Interviewer: What is the target?

Designer: An RNA-binding protein from Flavobacteriales, possibly just one domain of it.

Interviewer: The target sequence is MKRIRKTERINVMLNDFMNQEKISDGIFNVKINEAWKKSVGKNIYKYTKSVNLKDNILYIEVDNPILKHEILYSKQKIIDMLNEEINEKIIDKIILR

The starting antibody Fv is VH: EVQLVESGGGLMRPGGSLKLSCAASGFSFKFYDMSWVRQTPEKRLEWVAYIKQDGDEKYYADTEKGRFTISRDNAKNTLYLQLSSLKIEDTAMYYCVRSSLLLNGFEYWGQGTSVTVSS VL: DIKMTQSPSSMYASLGERVTFTCKASQDIDNRLSWFQQRPGKSPKTLIYRASFLEDGVPSRFSGSGSGQDYSLTISSLEYEDMGVYFCLQTRTFPFTFGGGTKLELK

Backbone model:
Amino acid sequence: MKRIRKTERINVMLNDFMNQEKISDGIFNVKINEAWKKSVGKNIYKYTKSVNLKDNILYIEVDNPILKHEILYSKQKIIDMLNEEINEKIIDKIILR
Amino acid sequence: EVQLVESGGGLMRPGGSLKLSCAASGFSFKFYDMSWVRQTPEKRLEWVAYIKQDGDEKYYADTEKGRFTISRDNAKNTLYLQLSSLKIEDTAMYYCVRSSLLLNGFEYWGQGTSVTVSS
Amino acid sequence: DIKMTQSPSSMYASLGERVTFTCKASQDIDNRLSWFQQRPGKSPKTLIYRASFLEDGVPSRFSGSGSGQDYSLTISSLEYEDMGVYFCLQTRTFPFTFGGGTKLELK
């Protein structure tokens, strides 16, 4: 069970939350893209159009329908691996485009 | 459903050669790393070789000393293991193993093909 | 090479018992550990990947735990179909290495 410290007044906390959320999304998007590139290998990476995290949902776009099918059957393993690589439980769901 | 069917095993004399095959179906073979694993008569499991999805990287257990060659034909959905200079200690059940899509873990195992080396 | 140690080589347990298998690595393998079950006369079947995640189709009575060098597989309530040999495998570093296995016998 993980705990987060409460440290600030309500208006400062709201502003810090919004700034932290934006910065956090950007940092985690970079980390996730690097983890994806490292993990999938050259053949799969060349078919990858984009990998983006928003609101704990990882959007993966690949331009190969057969690869899309393989990813569909491995969604949970991909979530587990990527969260472990970035050392955060930030991905809850994958949506394939 | 994922299926891995090995073939090509048999009885061989020391010094002989043998080519094992593994026919893959139920998944898109070209996106997966593959391995050969053997089980000795003493029931120990030994990893033998690993090949990347496009065949550009191969890894071998040290005990093989260049006697074995792993290869794949992605157009035929087939994994191969060329065994050369066979020794009695190469006697084992040889399994074809599919790795996870993003992990180097072993995910699915075939039924195995038996190799016996005796004089 | 990373040595994987499983002991004892065999154990006996009754139906419904909680059973724990252990696997020790000679160095830190950073949870790159898998567990396999081999039923009599069958090929191995993957149960656990990355130390603690259940493979598809594996009953929830199986669980994995551990970190660093020390790992465990637990069956919360033993069933007849769980008879067989249990192996661990590290995939942190080539060459990949298996433990020697632990045979589970009922009764």

Where is the site?

Designer: On a mostly helical surface, with hydrophobic I44, L67, I71, I78 and M81 among charged K42, E70, K77, D80, E84 and E85. Binder residues carry HC or LC, for heavy or light chain; unprefixed residues are the target's. Numbering is sequential along each chain. Every structure and outcome here is computed, not measured.

Interviewer: What is your verdict on HC F31L with HC L102I: help, hindrance or neither?

Designer: A predicted hindrance. HC F31 in CDR-H1 rests against I44, Y47 and L67, and HC L102 in CDR-H3 against V40, I78 and M81. The mutant has no reliable modelled pose, so contacts cannot explain the loss.

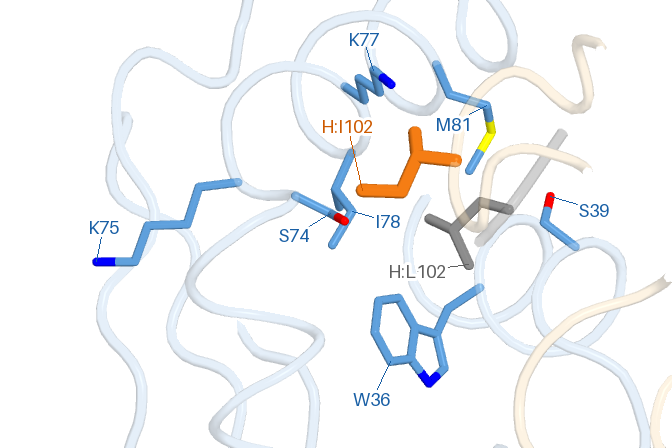
HC L102I overlaid on the parent's pose near I78 and M81, with the old side chain gray, the new orange and target residues blue. In every panel, a dashed line is a polar contact in that particular model; the description keeps to bonds found in a majority of the models.

Interviewer: What would you expect from HC K30I with HC L102V?

Designer: Expect much stronger binding. HC I30 keeps the backbone hydrogen bond to N43, while HC V102 trades V40 for K77. Removing a positive charge near K42 may help, but neither mutation is isolated. This becomes the parent sequence.

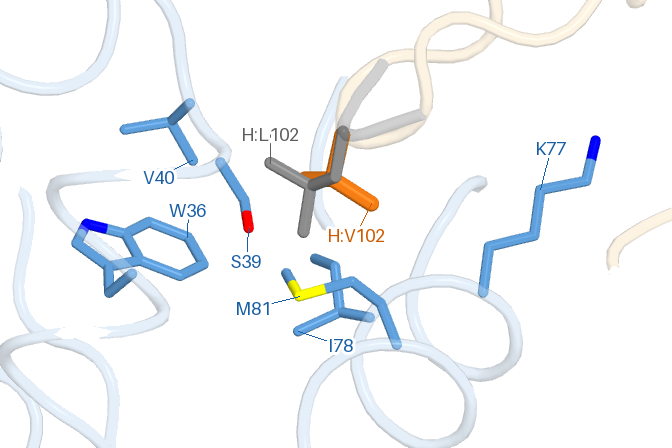
HC L102V near V40, K77, I78 and M81.

Interviewer: What is the impact of HC I30L with HC Y32N?

Designer: Predicted binding strength falls sharply. The N43 bond survives, but HC Y32 lies against E70 and hydrogen-bonds to it, whereas the shorter asparagine hardly reaches. That loss is the likelier cause.

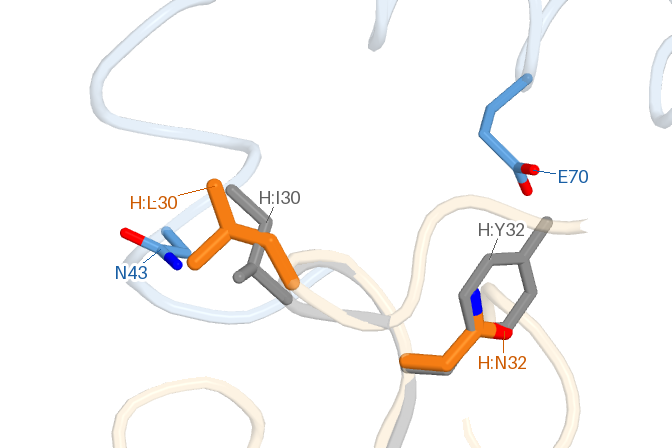
HC I30L and HC Y32N with N43 and E70.

Interviewer: How does LC R50Q with LC E55W look?

Designer: Very poor; modelled binding deteriorates greatly. These CDR-L2 positions give up salt bridges to E84 and K77 for uncharged contact, and HC E107 loses its K77 bridge too. This edge seems to need complementary charges.

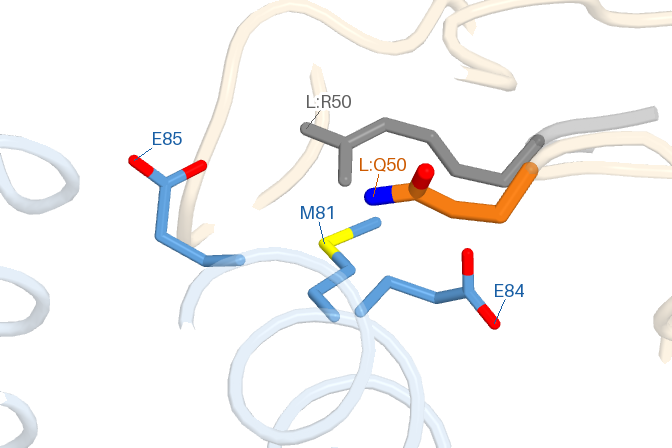
LC R50Q near M81, E84 and E85.

Interviewer: Does HC I30M with HC D54N make a weaker binder?

Designer: No, predicted binding is about unchanged. Methionine keeps the N43 bond and adds some contact there, while HC N54 in CDR-H2 touches K42 as the aspartate does. The parent sequence stays.

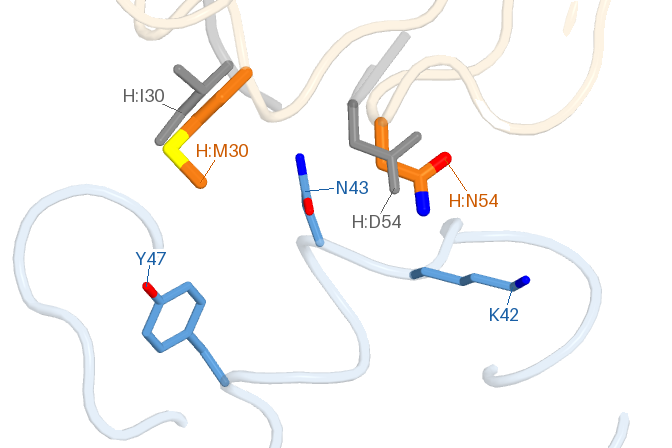
HC I30M and HC D54N near K42, N43 and Y47.

Interviewer: So if I introduce HC Q53D with HC L103G, does binding go down?

Designer: No, it is predicted to rise. HC D53 hydrogen-bonds to the backbone of K42 and N43, rather than N43 and I44. HC G103 gives up M81 but bonds backbone to backbone with S39, perhaps because glycine lets the loop approach. Both enter the parent sequence.

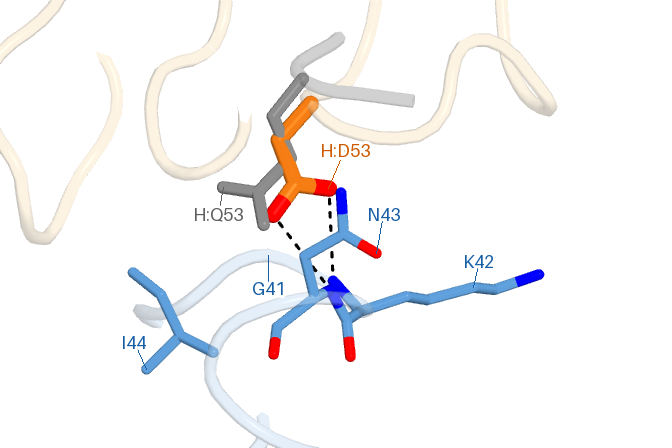
HC Q53D beside G41, K42, N43 and I44.

Interviewer: Your verdict on HC Y32R with HC D53Y?

Designer: A large predicted hindrance. Arginine replaces the ring's contact with a salt bridge to E70. The tyrosine at HC 53 loses the backbone bonds to K42 and N43, bonding to I44 instead, and HC I30 loses its N43 bond. A new salt bridge apparently cannot offset that rearrangement.

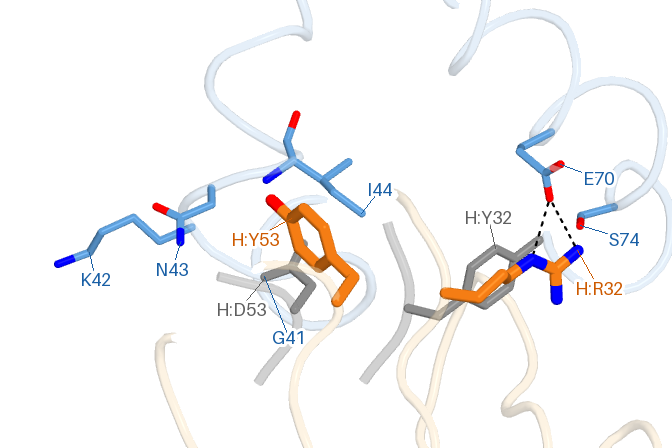
HC Y32R and HC D53Y near K42, N43, I44 and E70.

Interviewer: What should I expect from HC S28R with HC D54N?

Designer: Expect much weaker binding. HC R28 reaches I66 but loses serine's side-chain hydrogen bond to E70, without forming a salt bridge. HC N54 still touches K42 and appeared tolerated earlier, so I suspect the bulky arginine.

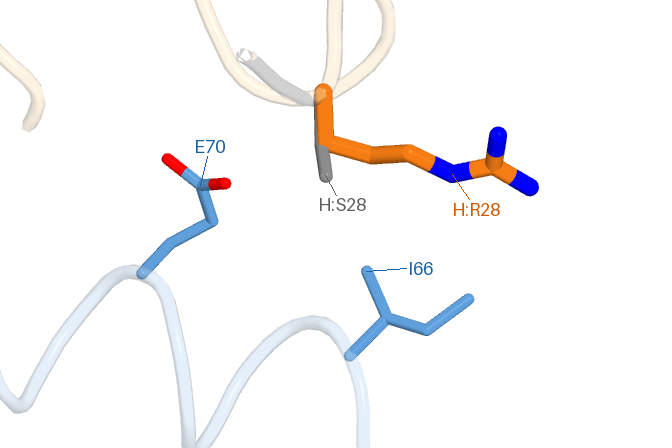
HC S28R beside I66 and E70.

Interviewer: What do HC D54T and HC L101S do to binding strength?

Designer: It decreases in the prediction. Threonine maintains the K42 contact, but HC L101 nestles among I44, E70, I71 and S74, and serine merely grazes the surface. Lost hydrophobic burial probably outweighs a new bridge from HC E57 to K42.

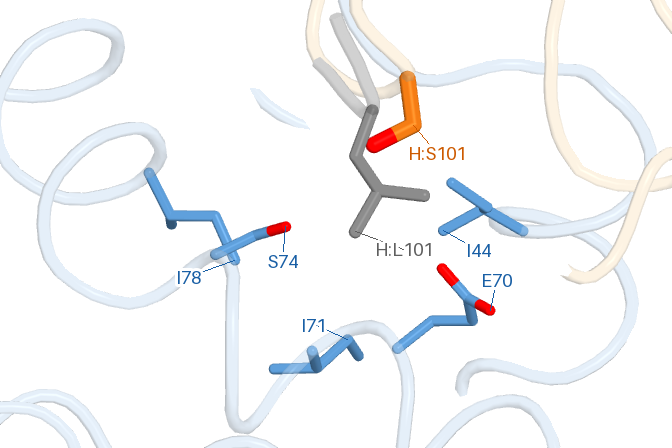
HC L101S near I44, E70, I71 and S74.

Interviewer: How about HC F31V with HC Y32H?

Designer: Poor; predicted binding is far weaker. Valine retains I44 and L67 and picks up E70, but abandons N43, Y47 and I66. Histidine scarcely meets E70. Both smaller residues cover less target, so either could be responsible.

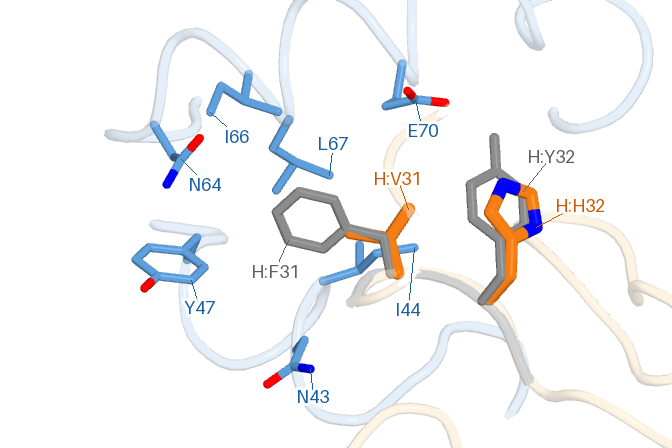
HC F31V and HC Y32H near I44, Y47, I66, L67 and E70.

Interviewer: Would HC D53Q with LC F53Y weaken the binder?

Designer: Yes, it is predicted to be weaker. Glutamine shifts a backbone bond from K42 back to I44, while the LC ring stays against D80. LC Y49 also loses M81. This hints that aspartate suits the K42 region, without isolating it.

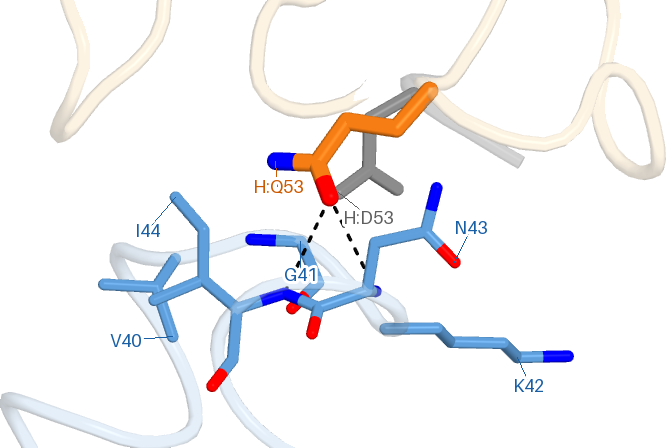
HC D53Q beside G41, K42, N43 and I44.

Interviewer: If I introduce HC I30V with LC Y49H, does binding go down?

Designer: Yes, computed binding drops. Valine preserves the N43 bond. The framework residue LC Y49 spans K77, D80 and M81 and hydrogen-bonds to D80; histidine keeps only K77, probably the costlier change.

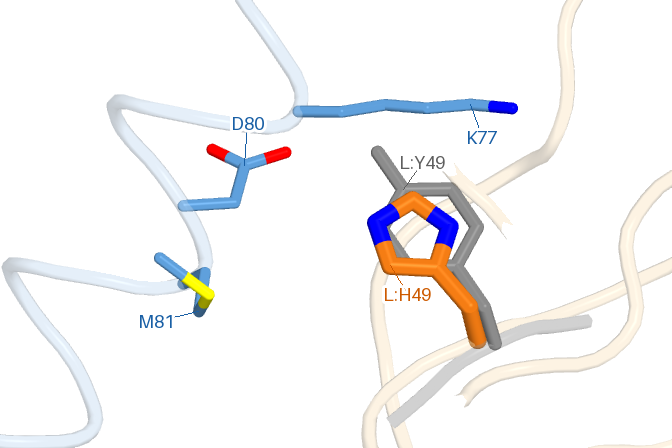
LC Y49H near K77, D80 and M81.

Interviewer: Is HC S28A with HC S100L a help, a hindrance or neither?

Designer: A predicted help. Alanine loses the side-chain bond to E70 but keeps the backbone one. HC L100 settles against M81, which serine only brushes, plausibly adding hydrophobic burial, although HC V102 lets go of M81. LC D56 also gains a bridge to K77. Both mutations join the parent sequence.

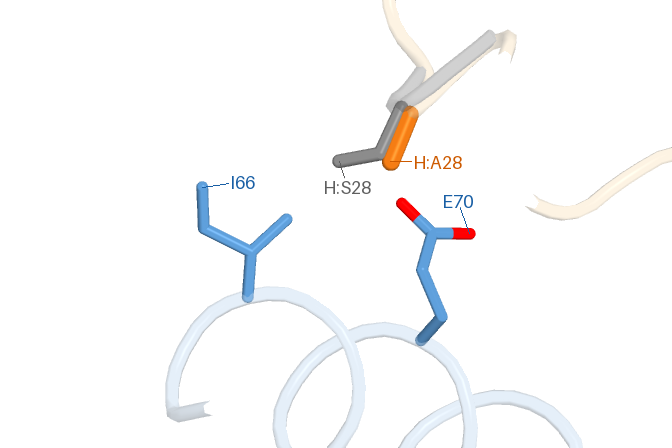
HC S28A beside I66 and E70.

Interviewer: What would you expect from HC I30M with HC V102L?

Designer: Expect roughly unchanged binding. Methionine again keeps the N43 bond. Leucine adds W36, M81 and L82 to valine's S39, V40 and I78, while HC L101 loses E70. More contact need not mean a better design, and the parent sequence stands.

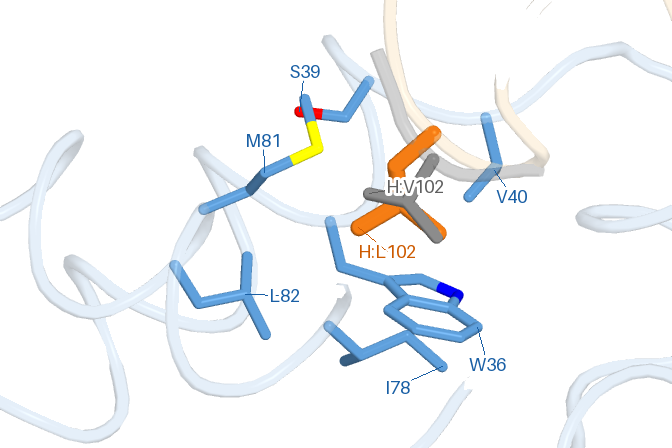
HC V102L among W36, S39, V40, I78, M81 and L82.

Interviewer: What is the effect of HC K52S with LC R32Y?

Designer: Predicted binding strength is essentially unaffected. HC K52 has little target contact to lose. In CDR-L1, tyrosine replaces the E85 salt bridge with a hydrogen bond, which seems sufficient. Neither is kept.

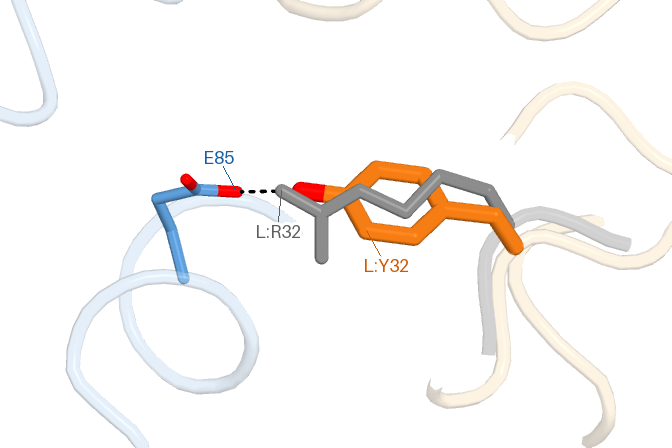
LC R32Y beside E85.

Interviewer: How does HC A28S with LC F53Y look?

Designer: Unremarkable, with modelled binding about level. Serine regains its E70 bond and tyrosine adds one to E84, perhaps only replacing bonds to water. Neither is kept, and the result suggests the earlier gain owes more to HC L100 than to HC A28.

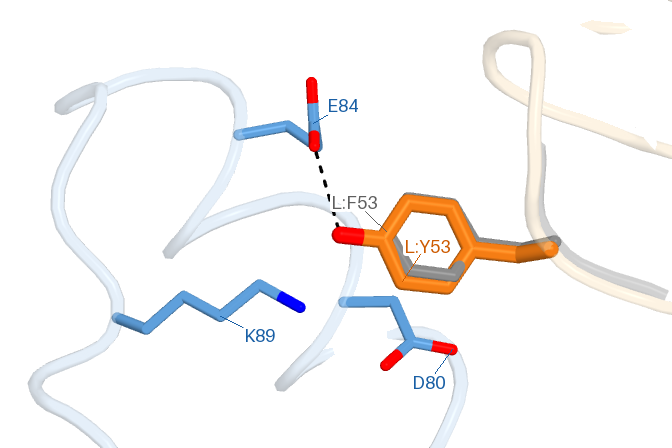
LC F53Y near D80 and E84.

Interviewer: Does HC L100S with HC E107A make binding weaker?

Designer: Yes, weaker in the prediction. Serine loses leucine's hold on M81, alanine loses the K77 salt bridge, and LC D56 loses its bridge too. Both the hydrophobic and charged losses could matter.

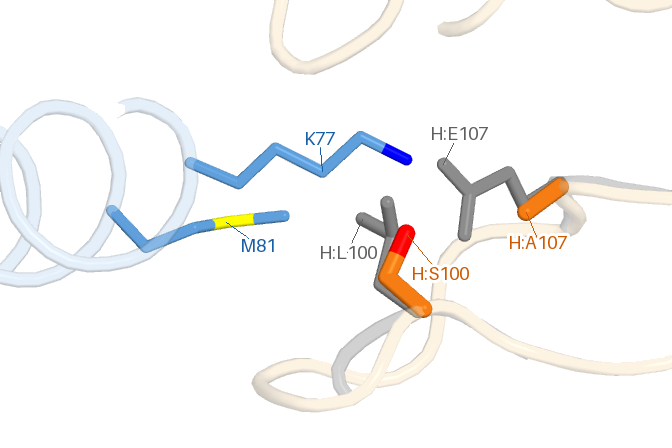
HC L100S and HC E107A near K77 and M81.

Interviewer: Which design is best overall?

Designer: The one with HC S28A, K30I, Q53D, S100L, L102V and L103G, and an unchanged LC. It has a confident modelled interface and is predicted to bind far better than the start.

Its sequence is VH: EVQLVESGGGLMRPGGSLKLSCAASGFAFIFYDMSWVRQTPEKRLEWVAYIKDDGDEKYYADTEKGRFTISRDNAKNTLYLQLSSLKIEDTAMYYCVRSLLVGNGFEYWGQGTSVTVSS VL: DIKMTQSPSSMYASLGERVTFTCKASQDIDNRLSWFQQRPGKSPKTLIYRASFLEDGVPSRFSGSGSGQDYSLTISSLEYEDMGVYFCLQTRTFPFTFGGGTKLELK

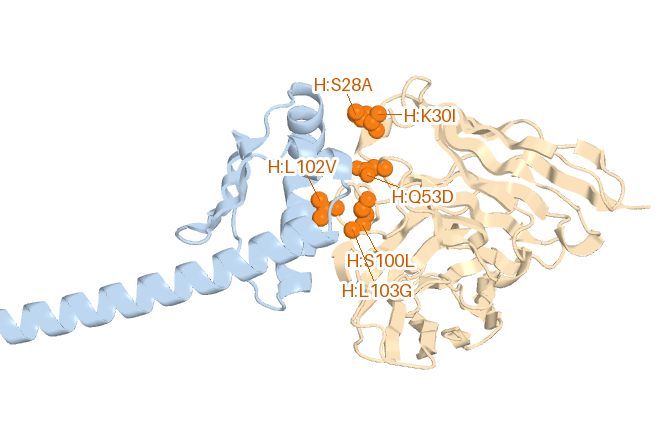
The final complex, with the target pale blue, the binder pale orange and side chains differing from the start as orange spheres.

Interviewer: What does this target want from a binder?

Designer: The predictions favor a hydrophobic center: HC F31 over I44, Y47 and L67, HC L101 against I71, HC L100 on M81, and valine or leucine at HC 102 by I78. They favor tyrosines at HC 32 and LC 49 for E70 and D80, and isoleucine or methionine at HC 30. Near S39 through N43, they prefer the backbone bonds of HC D53 and HC G103.

Around that, they favor matching charges: HC D56 for K42, HC E107, LC E55 and LC D56 for K77, and LC R50 for E84. Since the mutations come in pairs, individual preferences remain inferences. The predictions argue against shrinking the contacting aromatics or HC L101, putting bulky residues at HC 28 or HC 53, and removing the charges facing K77 and E84.